# Side-chain changes in a minibinder against a histidine triad protein

A binder at this site has to cover a nonpolar patch while accommodating charges of both signs around it. The target, a histidine triad nucleotide-binding protein from Candidatus Terrybacteria, presents hydrophobic side chains from a strand and a helix, bordered by loops with acidic residues, basic residues and exposed backbone.

Target sequence: MACLFCRIARKETDTEIIAEVSEAVAFRDIQPKAPIHILIVPRRHLSSLADTTARDRELLGTLLDFSREVAASLGLQDRGYKVAINVGRGGGQVIEHLHLHLLGGWQQGPGTLDV

Starting binder sequence: GLERLLDEAERAAAEFGMDPEDARRAARRYAEEARSARTPEELARLRLARDIFEGMRRGFERQGEPDSPEGRYARVILAVIDQ

A model of the two together, with the target as the first chain:
């Protein structure tokens, strides 16, 4: 069975892709935990950060750089934003496809936000 | 004019919880960048921003919520960039 995030990255769902690079897509979280909550998702299926190896270093760098560019384009660079990765059930990961949470836009900041 | 668009960005942002002063500053920066972008890198950054806000606008429209605060904010930023 194809995972949801793979299907989104292939544009096989109604989810609007708001930005993309050759290796990754960005789209809004449907249950946002911040005024702006974007998911950054590699097109290649990796179950979690824990399943990556040194061979994935360039991809991981691309995901972080892409997150920075999306955040800047959304106007978050001055006040700042949070990039978070949930790893495994114990880290709160629900969908078993590597994804970064880009969170920002708070008037007073996140405090002790759990994503 | 520009000031009216900045006021609208501020109001829409406040409705979905974004800091209104940050939203106004960002909108003003887009207006400045749209007037002054000349290098390939500057133009590419402006195109990326435009594409992102267009994607947000389309996403809310597709969900049947084109006039949500976030959708209105996206439309205002697009108007600022396209002026």
């Amino acid at each position: 069975m194809a995972c949801l995030f793979c299907r989104i990255a292939r544009k096989e769902t109604d989810t609007e892709i708001i930005a993309e690079v050759s290796e990754a897509v960005a789209f809004r979280d449907i249950q946002p935990k911040a005024p702006i909550h974007i998911l950054i998702v590699p097109r290649r299926h990796l179950s979690s950060l824990a399943d990556t190896t040194a061979r994935d270093r360039e991809l991981l760098g691309t995901l972080l750089d892409f997150s920075r560019e999306v955040a800047a384009s959304l106007g978050l660079q001055d006040r700042g934003y949070k990039v978070a990765i949930n790893v495994g059930r114990g880290g709160g990961q629900v969908i078993e496809h590597l994804h970064l949470h880009l969170l920002g836009g708070w008037q007073q900041g996140p405090g002790t936000l759990d994503v | 004019g520009l000031e009216r668009l900045l006021d609208e960005a501020e109001r829409a942002a406040a409705e979905f919880g974004m800091d209104p002063e940050d939203a106004r500053r960002a909108a003003r920066r887009y207006a400045e960048e749209a007037r002054s972008a000349r290098t390939p890198e500057e133009l590419a950054r402006l195109r990326l921003a435009r594409d992102i806000f267009e994607g947000m606008r389309r996403g809310f429209e597709r969900q049947g919520e084109p006039d949500s605060p976030e959708g209105r904010y996206a439309r205002v930023i697009l108007a600022v960039i396209d002026q």

The 83-residue helical binder lays its third helix across target I18, A19, V70 and L74, while its second helix and the preceding loop face target D78, R79 and G105. Each variant is made from, and compared with, the best design so far, called the template. All changes are in the binder. Structures and binding outcomes alike are computed, not measured in the laboratory.

## The first loop and neighboring helices

For M18D/L48I, predicted binding is greatly weakened relative to the template. Binder M18 lies against target G105, while binder L48 only grazes target A19, E69 and S73. The variant has no reliable pose from which to read new contacts. A carboxylate may be costly to bury where methionine sat, but the branched isoleucine could also contribute.

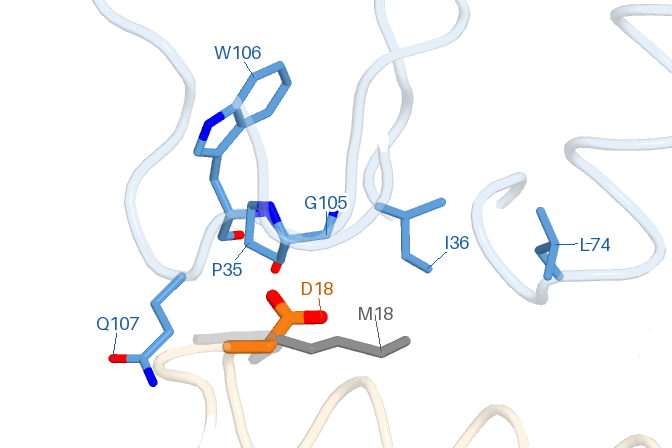
M18D overlaid on the template's pose near target P35, I36 and G105, with the old side chain gray, the new one orange and target residues blue. Here and below, any dashes link polar atoms that lie close in one sampled model; the text follows the consensus of the predictions, so the two can differ.

The expected effect of F16Q/R29P on affinity is strongly detrimental. The pair removes both the ring of binder F16 from target P35 and the salt bridge from binder R29 to target D78. Proline also lacks the amide hydrogen that a helix needs. With no dependable complex modeled, these possible causes cannot be separated.

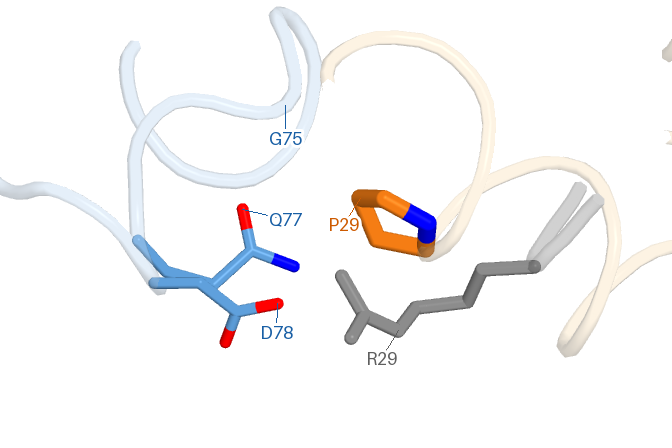
R29P overlaid on the template's pose beside target G75, Q77 and D78.

When introduced into this binder, R29K/L48V is predicted to impair binding severely. Both changes look conservative, yet the binder's placement becomes uncertain. Lysine keeps the positive charge facing target D78 but has less reach and fewer hydrogen-bond donors than arginine. Valine shortens the side chain beside target E69 and is less suited to a helix than leucine.

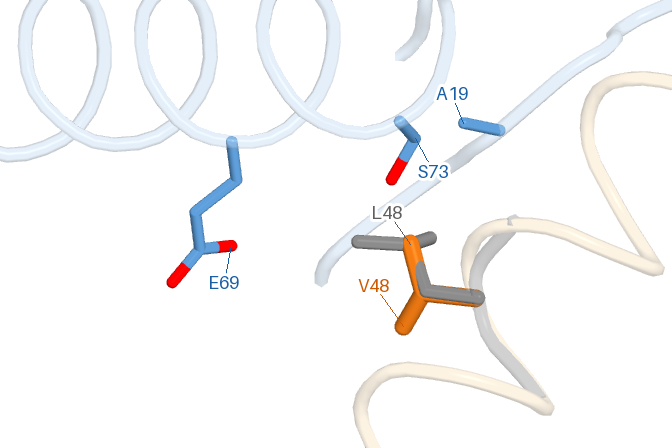
L48V overlaid on the template's pose near target A19, E69 and S73.

## Aromatic residues and charge pairs

Modeled next is F60Y, which appears to leave binding about the same. Binder F60 rests against target R28, and tyrosine preserves that contact while adding a hydrogen bond to it. An exposed hydrogen bond may offer little over one made with water. The template keeps F60.

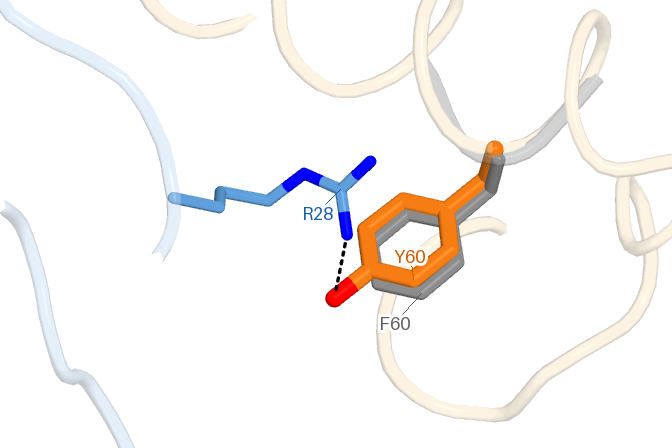
F60Y beside target R28.

With D19A/R62L, predicted binding is weaker than the template's. Binder D19 forms a salt bridge with target R79, a backbone hydrogen bond with G105 and a contact with Q107. Binder R62 pairs with target E16 and hydrogen-bonds to the backbone of D14. Neither replacement can form a salt bridge, which may explain the decline, although the new pose is too uncertain to inspect.

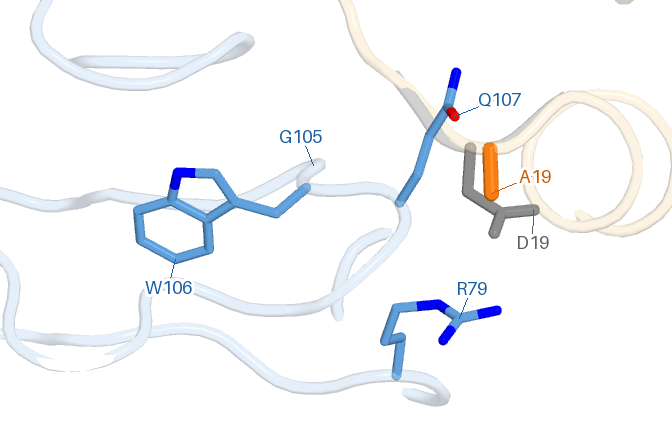
D19A overlaid on the template's pose near target R79, G105 and Q107.

The computed effect of F53Y on affinity is sharply detrimental. Binder F53 sits against target L74, and adding a single hydroxyl leaves no credible pose. The same addition is tolerated at binder position 60, next to an arginine. Beside leucine, the hydroxyl plausibly lacks either room or a polar partner.

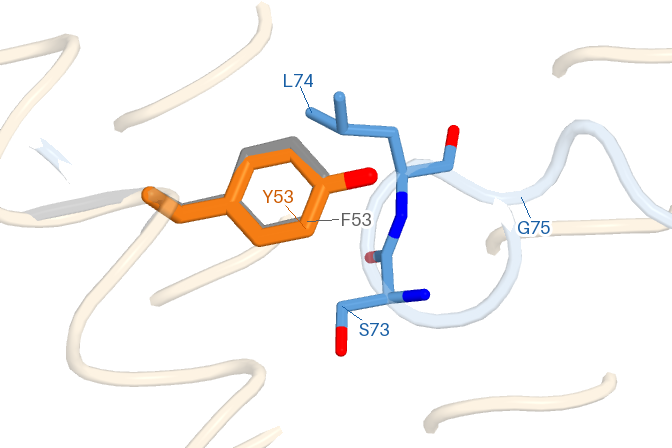
F53Y overlaid on the template's pose near target S73, L74 and G75.

Introducing D22E/R25G is predicted to impair binding. Binder D22 lies against target R79 and forms a salt bridge with it, whereas binder R25 only brushes target D78. The variant's geometry is unresolved. The longer glutamate might misplace the charge, or glycine might loosen the second helix.

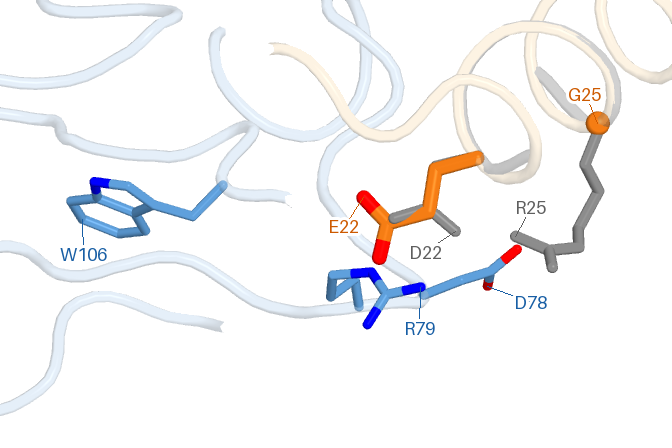
D22E/R25G overlaid on the template's pose near target D78, R79 and W106.

## The hydrophobic patch and its borders

In the model, A26H/M56L appears to enhance binding greatly. Binder A26 scarcely reaches target G75, but histidine fits against target L74 and G75 and hydrogen-bonds to the backbone of S73 and G75. Such exposed backbone near the end of a helix suits a polar ring. Binder L56 keeps methionine's contact with target I18 and adds R28, while binder A49 loses its contact with target S73. Either change, or both, may account for the gain, and the pair enters the template.

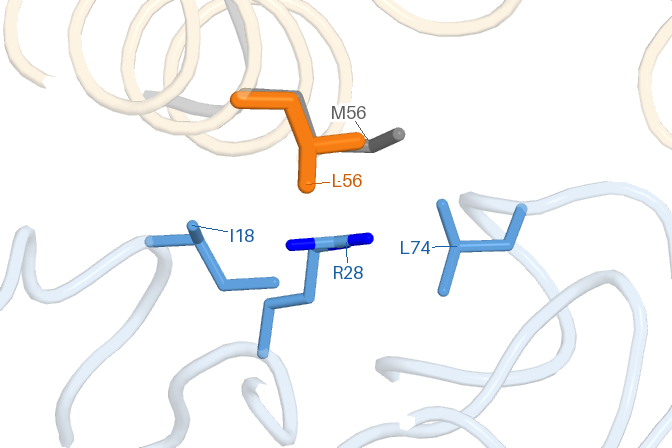
M56L among target I18, R28 and L74.

For E70K, predicted binding falls far below that of the new template. Binder E70, in the fourth helix, has no persistent target contact, and the variant cannot be placed reliably. Contacts do not explain this result. The charge reversal might disturb the binder's own fold or bring repulsion from target R28.

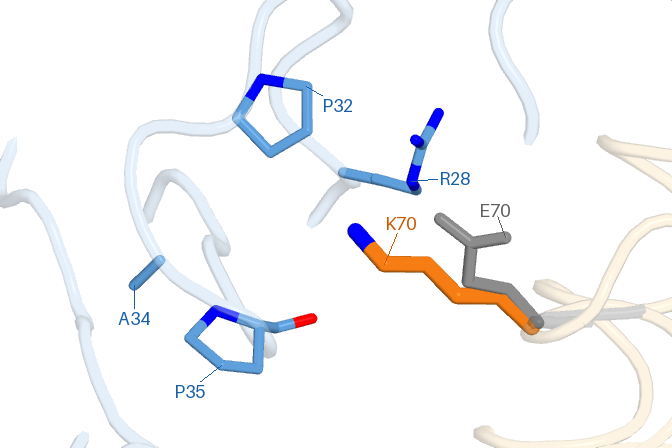
E70K overlaid on the template's pose near target R28, P32 and P35.

The expected effect of G17D/G55V on affinity is severely detrimental. Binder G17 skims target P35 and G105 through Q107, and binder G55 skims target E16 and I18. No trustworthy pose emerges for the variant. Either glycine may allow a close approach that a side chain obstructs, and G17 may also permit a particular turn in the loop.

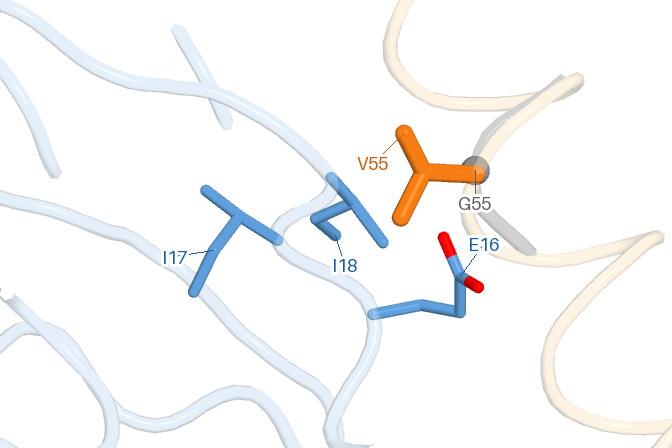
G55V overlaid on the template's pose beside target E16, I17 and I18.

When introduced together, L48Q/D51I is predicted to impair binding heavily. Binder L48 lies at the fringe of target A19, E69 and S73, and binder D51 at the fringe of target I18. The pair swaps polar and nonpolar character at these positions and yields no well-defined complex. Such light contacts explain little, though leucine may help support the third helix.

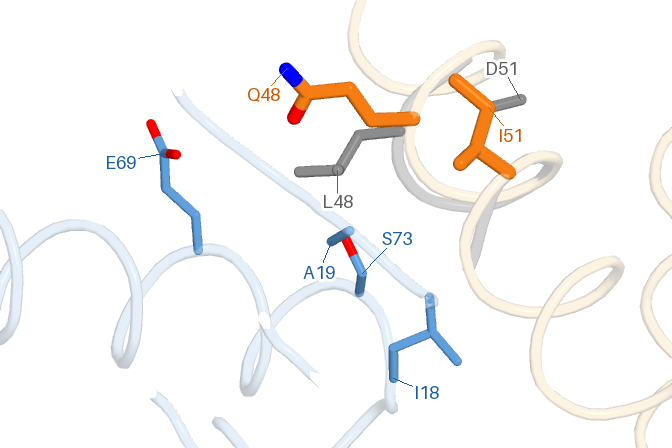
L48Q/D51I overlaid on the template's pose near target I18, A19, E69 and S73.

Modeling R29Q/Q63I suggests a large loss of binding. Neutral glutamine cannot reproduce the salt bridge from binder R29 to target D78. Binder Q63, which hydrogen-bonds to target R28 in the starting design, makes only marginal contact in this template. The lost charge pair is therefore the likelier cause, but the pose is uncertain and neither change is tested alone.

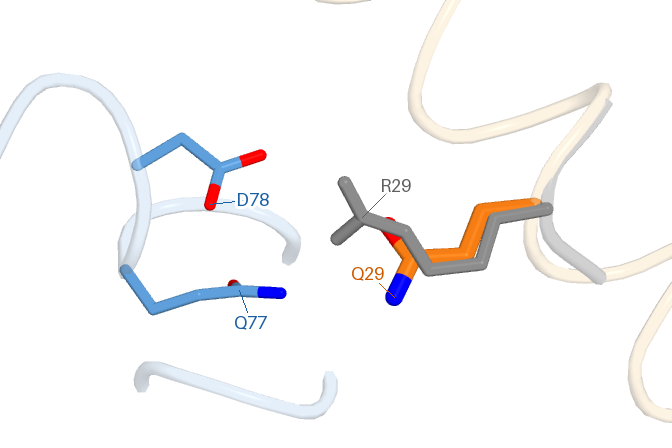
R29Q overlaid on the template's pose beside target Q77 and D78.

## The outer edges of the interface

With M18F/R62K, predicted binding improves on the template. Binder F18 retains methionine's contact with target G105 and also reaches I36, consistent with a nonpolar recess that accepts a ring. Binder K62 keeps arginine's salt bridge to target E16 and its hydrogen bond to the D14 backbone, but gives up the salt bridge to D14. The added packing is a plausible source of the gain, though it is not isolated. Both changes are carried forward.

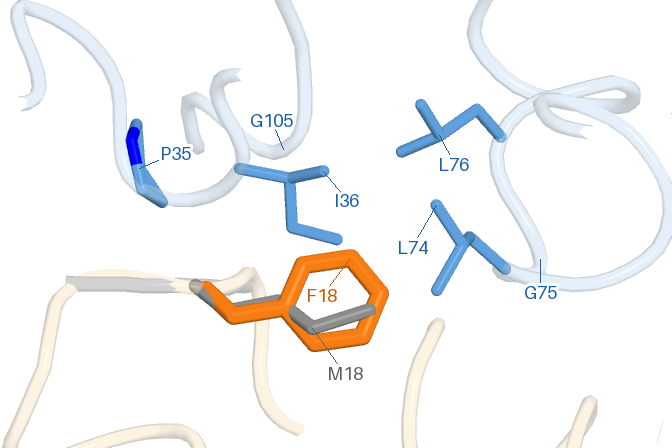
M18F among target P35, I36, L74, L76 and G105.

Essentially no effect on affinity is expected from D51V/F60W. Binder V51 remains as peripheral to target I18 as aspartate was. Binder W60 lies against target R28 much as phenylalanine did, while binder L56 loses touch with that arginine. The larger ring seems to bring no net advantage, and the template stands.

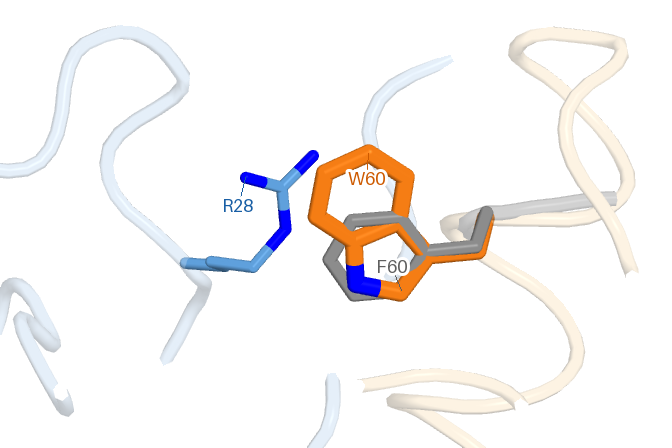
F60W beside target R28.

When introduced into this binder, Y30L is predicted to improve binding. Binder Y30 hydrogen-bonds to the backbone of target S73, whereas leucine makes no lasting target contact. The gains appear elsewhere: binder F18 now meets target L76, binder L48 meets target E69, and binder A49 regains target S73. Removing the bulky ring may let the surfaces settle closer, while binder H26 is already available to bond with that backbone. L30 joins the template.

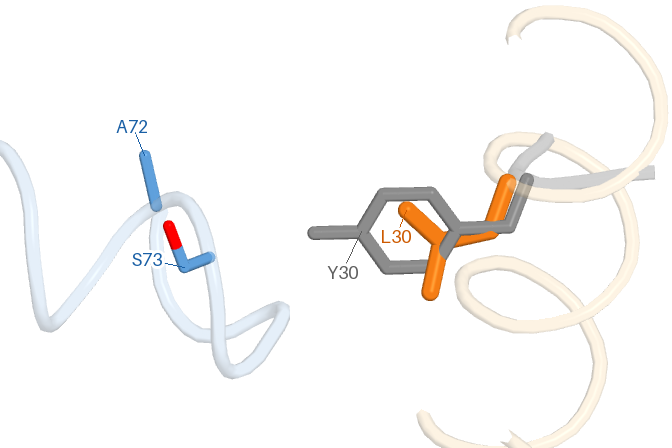
Y30L near target A72 and S73.

In the model, F16N/D19Q appears to impair binding greatly. Binder N16 hardly reaches target P35, which phenylalanine covered. Binder Q19 still touches target R79 and Q107 and keeps the backbone hydrogen bond to G105, but the salt bridge to R79 is gone. Binder F18 gains a backbone hydrogen bond to target Q107, and binder L56 loses target R28. The new bond apparently cannot offset the combined loss of packing and charge pairing.

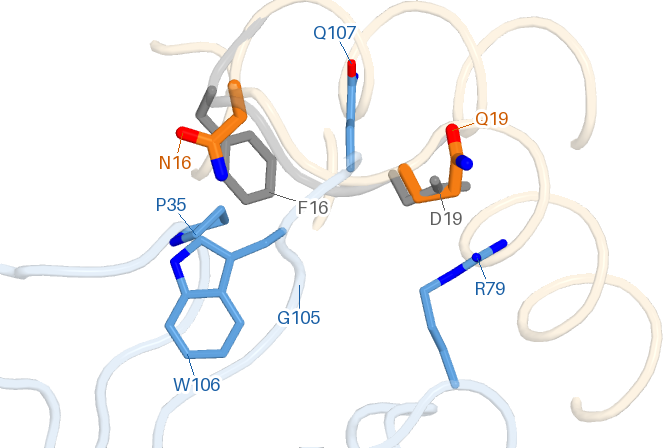
F16N/D19Q near target P35, R79, G105 and Q107.

## The third helix

For L48N, predicted binding is much weaker than the template's. Binder L48 now rests against target E69, and the shorter, polar asparagine leaves no reliable pose. Here position 48 changes alone, and the result agrees with the paired variants carrying isoleucine, valine or glutamine. Leucine's particular shape and helix preference may matter as well as its hydrophobicity.

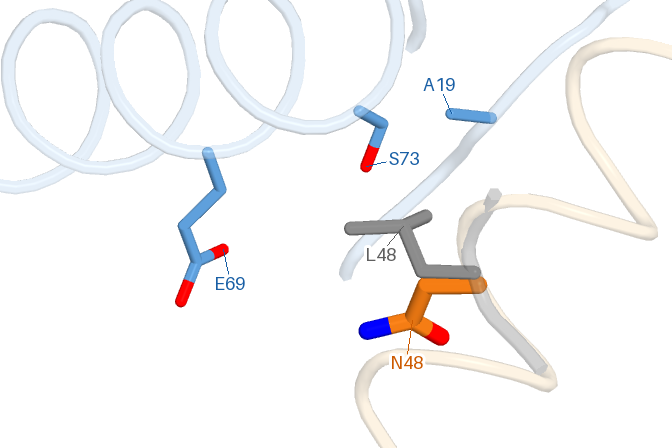
L48N overlaid on the template's pose near target A19, E69 and S73.

The computed effect of D51R on affinity is negligible. Where binder D51 only grazes target I18, arginine lies along it, hydrogen-bonds to the backbone of target I17 and I18, and forms a salt bridge with target E20. The cost of desolvating and ordering a long side chain may cancel these additions. The template keeps D51.

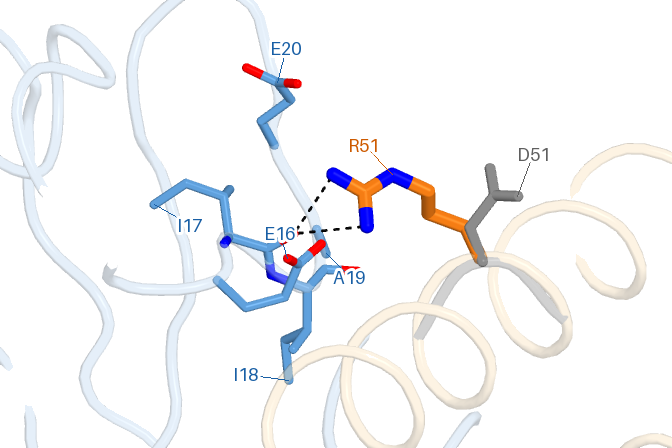
D51R alongside target E16, I17, I18, A19 and E20.

Introducing R29Y/A49L is predicted to impair binding markedly. Binder Y29 has no stable target contact in place of arginine's salt bridge to target D78. Binder L49 touches target S73, as alanine did, but binder I52 loses target V70. The larger leucine may wedge the helices apart, although the missing charge pair could equally be responsible.

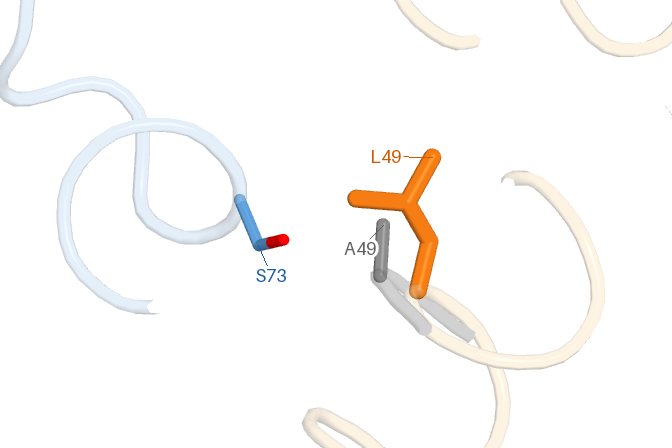
A49L beside target S73.

## What the target favors

The best design carries M18F/A26H/Y30L/M56L/R62K. It has a confidently modeled interface and is predicted to bind far better than the starting design.

Final binder sequence: GLERLLDEAERAAAEFGFDPEDARRHARRLAEEARSARTPEELARLRLARDIFEGLRRGFEKQGEPDSPEGRYARVILAVIDQ

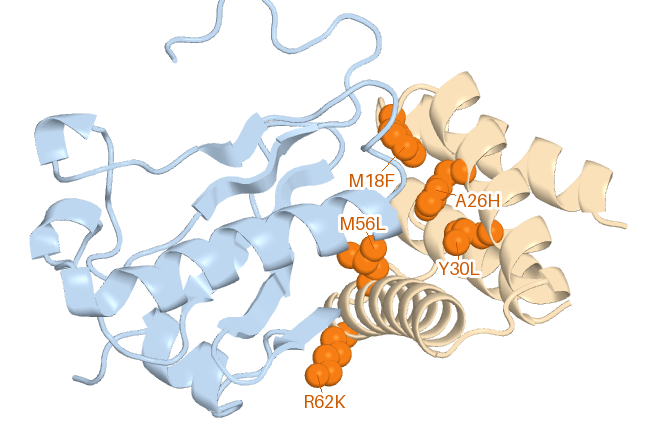
The final complex, with the target pale blue, the binder pale orange and side chains that differ from the start as orange spheres.

The predictions favor a nonpolar center, with binder I52, F53 and L56 covering target I18, A19, V70 and L74. Beside it, binder L48 and the small A49 meet target E69 and S73. Aromatic rings suit the binder's loop region, with F16 on target P35 and F18 against target I36, L76 and G105. Binder H26 supplies a polar ring for the backbone of target S73 and G75, and with it in place, leucine is preferred to tyrosine at binder position 30.

Around this center, the models favor complementary charges: binder D19 and D22 for target R79, binder R29 for target D78, and binder R58 and K62 for target E16. Every variant replacing R29 fares much worse, even with lysine, though each carries a second change. Binder positions 51 and 60 are more permissive, with 60 accepting each aromatic ring tried, and extra polar contacts at either bring no predicted gain.

The clearest changes to avoid are a hydroxyl on binder F53, asparagine in place of L48 and charge reversal at E70. Paired variants also suggest caution about adding an acid at binder position 18, removing the F16 ring, or enlarging G17, A49 and G55.